Side-chain replacements in a nanobody against 30S ribosomal protein S23

The target, 30S ribosomal protein S23 from the Bacteroidota/Chlorobiota group: MAKVEKFEDLRCWQEARDLVKEIYGVTGNGKAATDFGFRDQIRRAAISVINNIAEGFGRTSNKEFIRYLEFSFTSSNEVKSLLYVAIDLGYLEVKSATELQQKAEGVKAMNLALIKYLRSKRSKP

The starting nanobody: QLQLVESGGGLVQAGGSMRLSCAASRNLDLFITGWHRQAPGKQRELVAKIFEGVKTYADSVKGRFTISRDNTKNTVYLQMNSLKVEDTAVYYCAADSILNSKDYWGQGTQVTVSS

Predicted complex (target, then binder):
Amino acid sequence: MAKVEKFEDLRCWQEARDLVKEIYGVTGNGKAATDFGFRDQIRRAAISVINNIAEGFGRTSNKEFIRYLEFSFTSSNEVKSLLYVAIDLGYLEVKSATELQQKAEGVKAMNLALIKYLRSKRSKP
Amino acid sequence: QLQLVESGGGLVQAGGSMRLSCAASRNLDLFITGWHRQAPGKQRELVAKIFEGVKTYADSVKGRFTISRDNTKNTVYLQMNSLKVEDTAVYYCAADSILNSKDYWGQGTQVTVSS
């Protein structure tokens, strides 16, 4: 099994990094940028996706790491939910929002797979 | 190490169908798997990828190609329908580890779509 030495090597972290970048991009212009409440909330949710992965990696046990991956998973759902609001309010085109929702779905799938992997182990490698 | 072996390529008429297979030497539980292609004179491009049932397709193949994975056989499939001459390329199977982003590639299989 490949050794995981740093959180930057985790694909779920790399995909979360891309998601954060794109969320900041699409909320930095136009109507979304002037809706401070929406902008702040979706940006906070996106940052929670990436930061929970990194923070969980730094914990001393797989049980703690799993808990943080679960927080990342639920934050990814919050991003997906807010992207529907962006569509309904005309802040994003449907195609753009759907592509971002698919990216959030990919992070969730990787978090879940990593959780399952960690549950099969007694301690961090 | 992870070894990937493609099969199923060949010659097919435009409008036809073809199924590619990629057999892996071990289980794929922690791998994003998929297909890339390279047409003559062009850069290699992603065709489709799959992880835990989440599928991604290039716009040029959406609605015509379907990726699937059989974890009991450690095999990834690409079903190609309504083939066009522009689908002619060498098709490569790829796997990318979610733990360390190390990638593995097959040798490629030629798909030729004749008009």

Numbering runs sequentially along each chain and follows no antibody scheme. All structures are computed, and each effect comes from comparing predicted interfaces rather than from measurement.

The site is mostly helical. The target's Ala109, Met110, Ala113 and Tyr117 form a hydrophobic surface for the binder's Leu30 and Ile32 (CDR1), Phe51 (CDR2) and Leu99 (CDR3). CDR3 also meets a polar stretch around the target's Arg11 and Gln14. Each variant is compared with the parent sequence, meaning the best design so far.

1. With p.Phe51Trp/p.Asn100Leu, predicted binding weakens sharply. In the parent, Phe51 rests on the target's Ala109, Met110 and Ala113, while Asn100 in CDR3 only grazes the target. The variant cannot be placed reliably. The larger indole may crowd the helix, but neither replacement is tested alone.

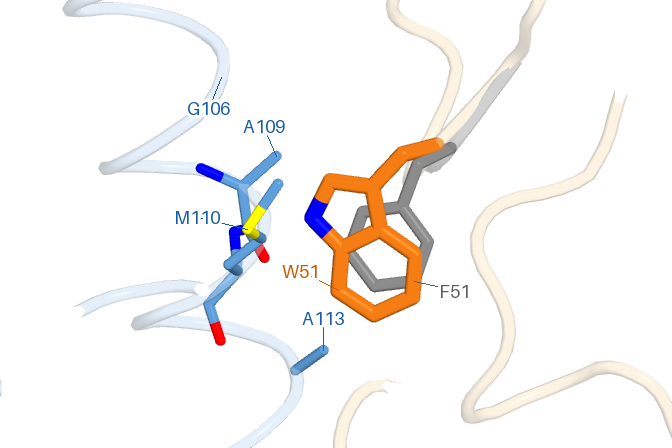
The p.Phe51Trp replacement, laid onto the parent's pose near Gly106, Ala109, Met110 and Ala113, with the old side chain gray, the new one orange and target residues blue. Dashes in these pictures mark polar contacts in a single prediction; the text follows the consensus of the predictions, so the two can differ.

2. The p.Glu52Ser/p.Asn100Asp variant is predicted to bind about as tightly as the parent sequence, which is retained. Position 52 in CDR2 and position 100 make only glancing contact before and after. Elsewhere, binder Asp59 loses its salt bridge to target Lys95 as binder Lys62 gains one to target Glu99.

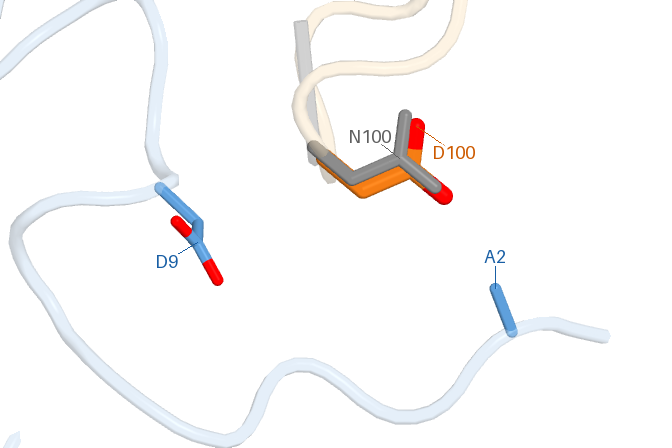
The p.Asn100Asp replacement beside target Ala2 and Asp9.

3. The modelled interaction of the p.Glu52Val/p.Ile98Trp variant loses much of its strength against the parent sequence. Ile98 in CDR3 normally lies against target Arg11, and their backbones share a hydrogen bond. No dependable pose emerges, perhaps because tryptophan is too bulky for this close approach, although Val52 may contribute.

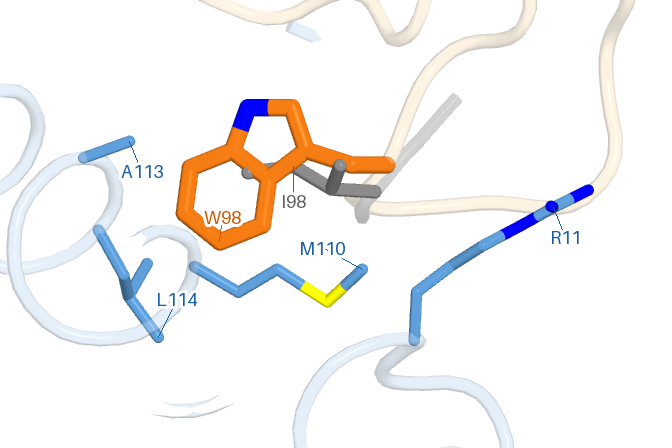
The p.Ile98Trp replacement with target Arg11, Met110, Ala113 and Leu114.

4. In predicted binding, p.Glu52Phe/p.Ile98Arg falls far below the parent sequence. The pose is again uncertain. Arginine would put a positive charge where isoleucine meets target Arg11, a plausible penalty that cannot be separated here from the effect of Phe52.

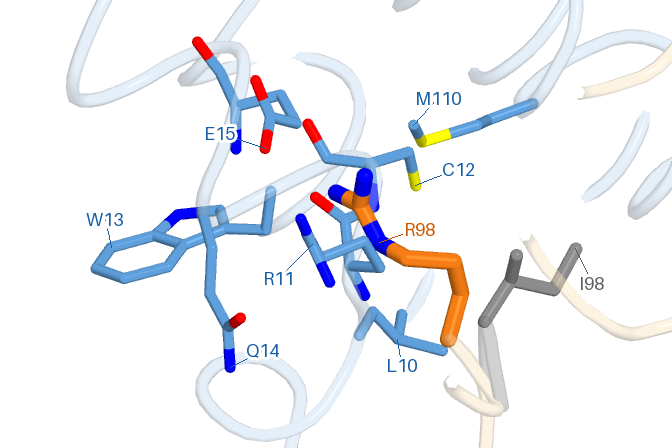
The p.Ile98Arg replacement, laid onto the parent's pose near target Leu10 through Glu15 and Met110.

5. The computed effect of p.Leu30Pro/p.Ser101Asp is strongly negative. In the parent, Leu30 leans on target Tyr117, and Ser101 in CDR3 hydrogen-bonds to target Gln14. Proline could distort CDR1, and aspartate could repel target Asp9, but there is no trustworthy pose to distinguish these explanations.

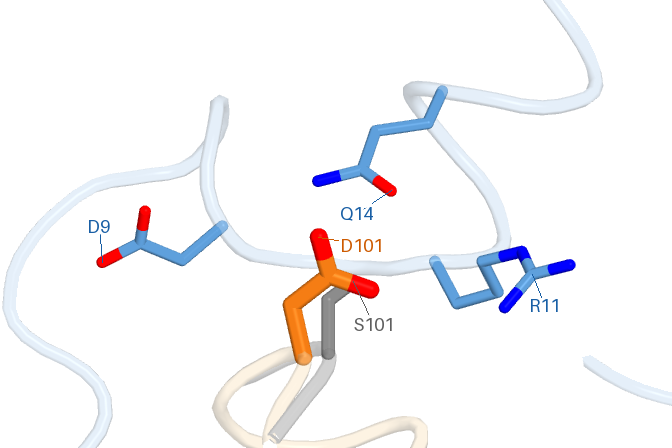
The p.Ser101Asp replacement, laid onto the parent's pose near target Asp9, Arg11 and Gln14.

6. For predicted binding, p.Asp96Thr is beneficial, and it is carried forward. This CDR3 position gives up a salt bridge with target Arg11 and now just brushes it, while binder Leu30 gains contact with target Ala113. Burying a carboxylate strips away its water, and the salt bridge may not have repaid that cost.

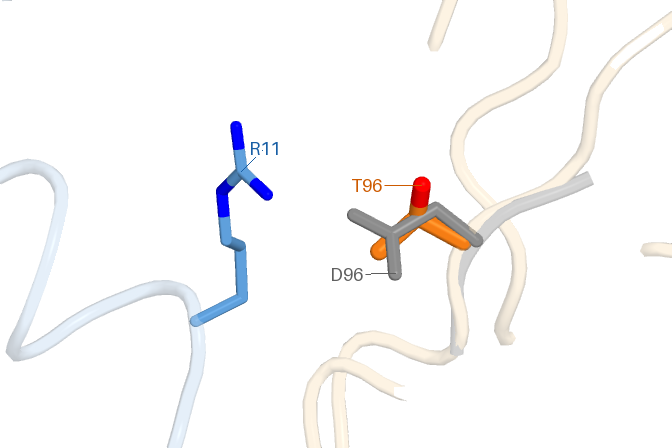
The p.Asp96Thr replacement beside target Arg11.

7. With p.Ile32Val/p.Phe51Gly, modelled binding weakens greatly. Both original side chains cover target Met110, and shortening them together leaves no reliable pose. Lost hydrophobic contact is a likely cause, and glycine may also loosen CDR2.

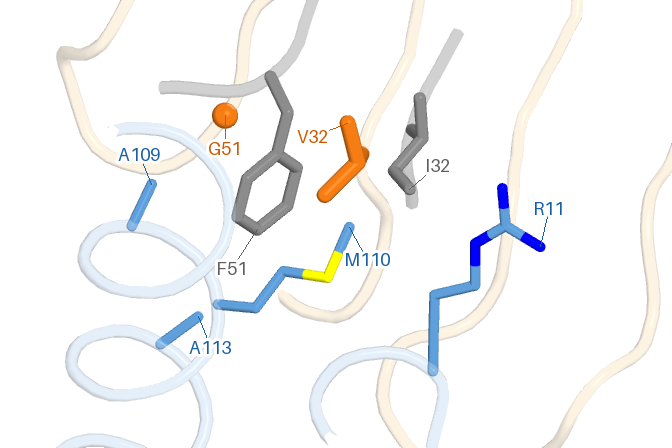
The p.Ile32Val/p.Phe51Gly replacements with target Arg11, Ala109, Met110 and Ala113.

8. The complex with the p.Phe31Tyr/p.Glu52Ala variant is expected to be about as tight as the parent's, and neither replacement is kept. Position 31 in CDR1 has no consistent target contact with either ring. Alanine at 52 lightens the contact with target Ala109, apparently at little cost.

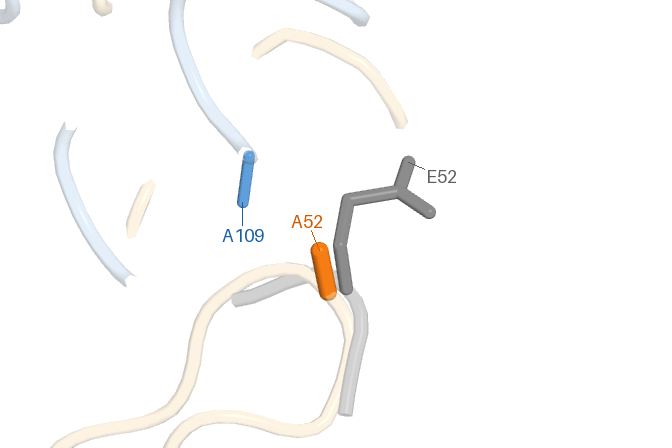
The p.Glu52Ala replacement beside target Ala109.

9. The predicted interaction of p.Lys55Thr/p.Ser97Tyr gains strength, and this variant becomes the parent sequence. Position 55 in CDR2 keeps its backbone hydrogen bond to target Gln102, while Tyr97 in CDR3 finds no lasting partner, so local contacts do not explain the gain. Salt bridges appear from binder Lys49 to target Glu15 and from binder Lys62 to target Glu99, suggesting an indirect effect.

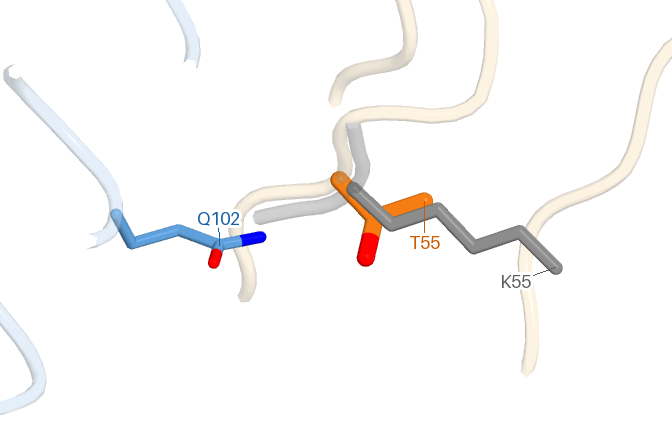
The p.Lys55Thr replacement beside target Gln102.

10. The p.Ile32Trp/p.Leu99Met variant's computed binding parallels that of the parent sequence, which stays. Binder Trp32 adds target Gly106 to its contacts, and binder Met99 reaches the target's Val4, Leu10 and Leu114 as well as Tyr117. Losses elsewhere, including the salt bridge to target Glu15, may offset this extra packing.

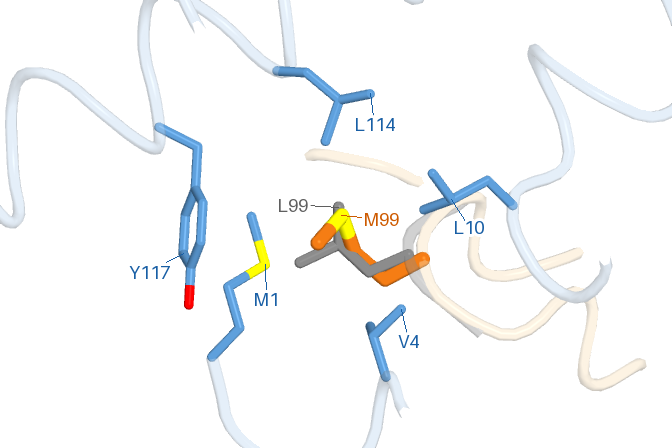
The p.Leu99Met replacement among target Met1, Val4, Leu10, Leu114 and Tyr117.

11. The predicted effect of p.Asn100Asp alone is neutral, leaving the parent unchanged. Either side chain merely skims target Asp9, which may explain why the charge is tolerated. A new hydrogen bond from binder Ser101 to the backbone of target Arg11 brings no evident benefit.

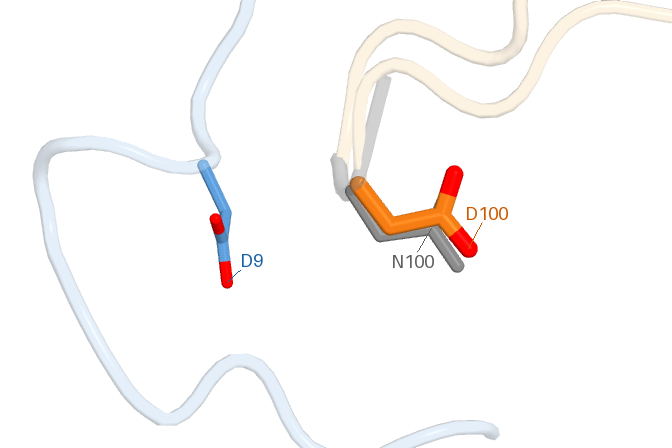
The p.Asn100Asp replacement beside target Asp9.

12. For modelled binding, p.Glu52Phe is harmful. The ring settles against the target's Ala109, Leu112 and Ala113, where glutamate made little contact, but binder Val54 loses its packing with target Gln102. Accommodating the ring may displace the rest of CDR2.

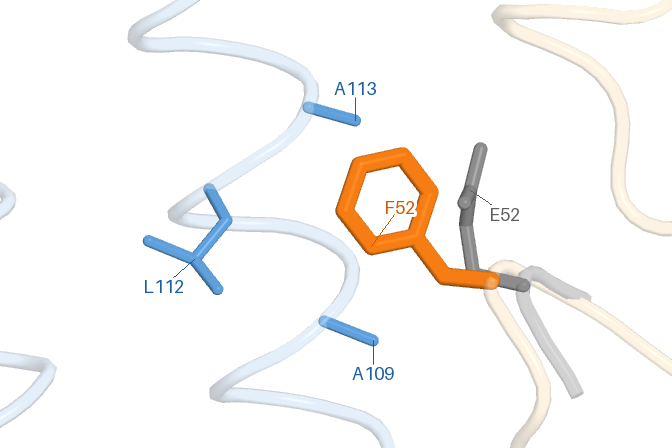
The p.Glu52Phe replacement with target Ala109, Leu112 and Ala113.

13. With p.Thr96Glu/p.Leu99Met, predicted binding weakens. Glutamate restores the salt bridge to target Arg11 and methionine broadens the packing, but binder Ser101 loses its hydrogen bond to the backbone of target Asp9. Variants 6 and 10 point toward the acid at 96 as the liability, though this pair does not isolate it.

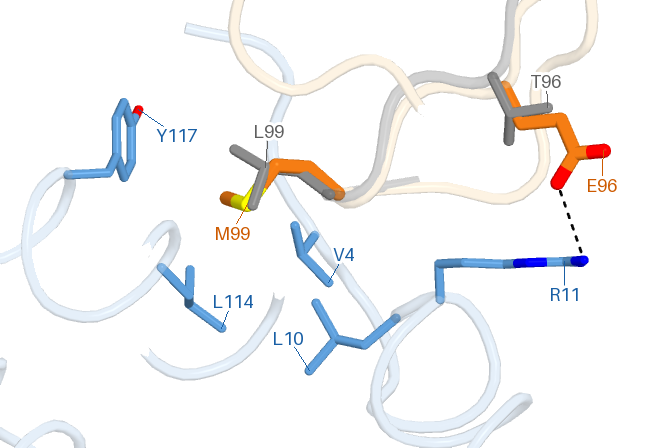
The p.Thr96Glu/p.Leu99Met replacements with target Val4, Leu10, Arg11, Leu114 and Tyr117.

14. The p.Leu99Asp variant is predicted to bind far less tightly than the parent sequence. Aspartate keeps contact with target Tyr117 and adds a hydrogen bond to it, but the pose shifts and binder Asp59 loses its salt bridge to target Lys95. A charge probably fits poorly among the target's nonpolar Val4, Leu10 and Leu114.

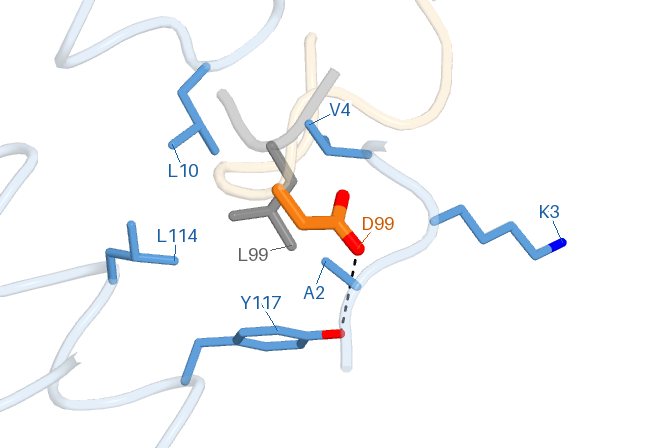
The p.Leu99Asp replacement among target Val4, Leu10, Leu114 and Tyr117.

15. The computed interaction of p.Phe51Val/p.Asn100Asp gains strength over the parent sequence, and both replacements are kept. Since Asp100 alone is neutral in variant 11, Val51 probably accounts for the gain. It touches the target only lightly, but binder Glu52 now packs against target Ala109 and Ala113, and binder Leu30 reaches target Leu114. The smaller side chain may let its neighbours sit closer to the helix.

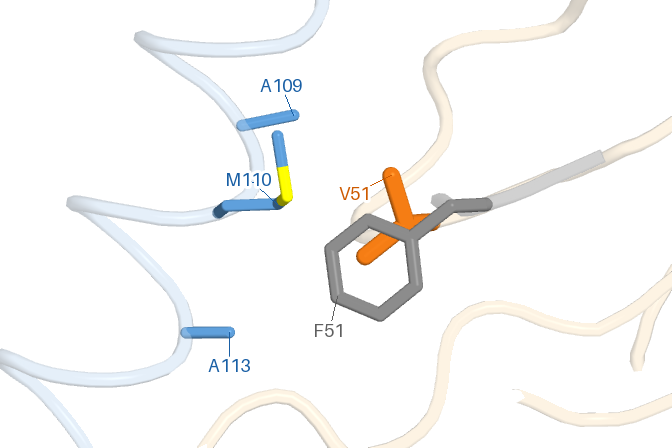
The p.Phe51Val replacement with target Ala109, Met110 and Ala113.

16. The p.Leu30Phe/p.Ile98Trp variant greatly underperforms the parent sequence in predicted binding. The parent's Leu30 fits against the target's Ala113, Leu114 and Tyr117, and its Ile98 against target Met110. As with Trp98 in variant 3, no convincing pose forms. Crowding is a reasonable inference, and either ring could cause it.

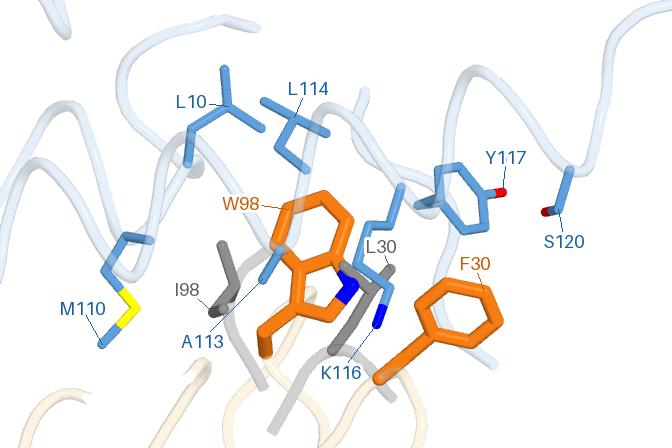
The p.Leu30Phe/p.Ile98Trp replacements with target Leu10, Met110, Ala113, Leu114 and Tyr117.

17. The modelled effect of p.Leu99Ile/p.Asp100Tyr is strongly negative. Isoleucine loses leucine's packing against target Val4, and tyrosine hardly meets target Asp9. Hydrogen bonds from binder Thr56 to target Gln102 and from binder Ser101 to the backbone of target Asp9 also disappear. Branching near the backbone at 99, or bulk at 100, may unseat CDR3.

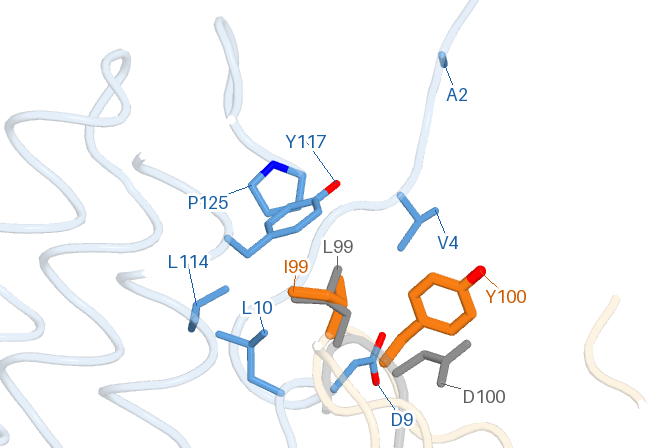
The p.Leu99Ile/p.Asp100Tyr replacements with target Val4, Asp9, Leu10, Leu114 and Tyr117.

The best design overall is variant 15, which carries p.Phe51Val/p.Lys55Thr/p.Asp96Thr/p.Ser97Tyr/p.Asn100Asp. Its interface is modelled with confidence, and its predicted binding is far better than that of the starting nanobody.

Its sequence: QLQLVESGGGLVQAGGSMRLSCAASRNLDLFITGWHRQAPGKQRELVAKIVEGVTTYADSVKGRFTISRDNTKNTVYLQMNSLKVEDTAVYYCAATYILDSKDYWGQGTQVTVSS

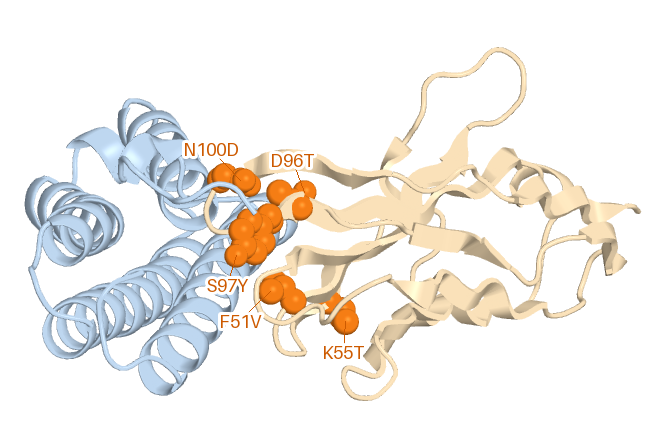
The whole final complex, with the target pale blue, the binder pale orange and side chains that differ from the start as orange spheres.

The predictions favor moderately sized aliphatic side chains on this target's hydrophobic surface. Binder Leu30 covers target Ala113, Leu114 and Tyr117, binder Ile32 and Ile98 meet target Met110, and binder Leu99 meets target Val4. Larger residues at 32 and 99, tryptophan and methionine together, are tolerated without gain. Valine is favored at 51, beside a Glu52 that in the final model lies along the helix and forms a salt bridge with target Lys116.

Polar contacts frame this core. The binder's Ile98 backbone pairs with that of target Arg11, and its Ser101 hydrogen-bonds to target Gln14 and the nearby backbone. Binder Thr55 and Thr56 hold target Gln102, while binder Asp59 pairs with target Lys95. At 96 the predictions prefer neutral threonine to an acid, even with target Arg11 within reach, and they support Thr55 and Tyr97 as a pair whose separate roles are untested.

The predictions disfavor aspartate at 99 and phenylalanine at 52. On the less certain evidence of paired replacements, they also argue against tryptophan or glycine at 51, tryptophan or arginine at 98, and proline or phenylalanine at 30. An added contact appears worthwhile only when the rest of the interface stays well seated.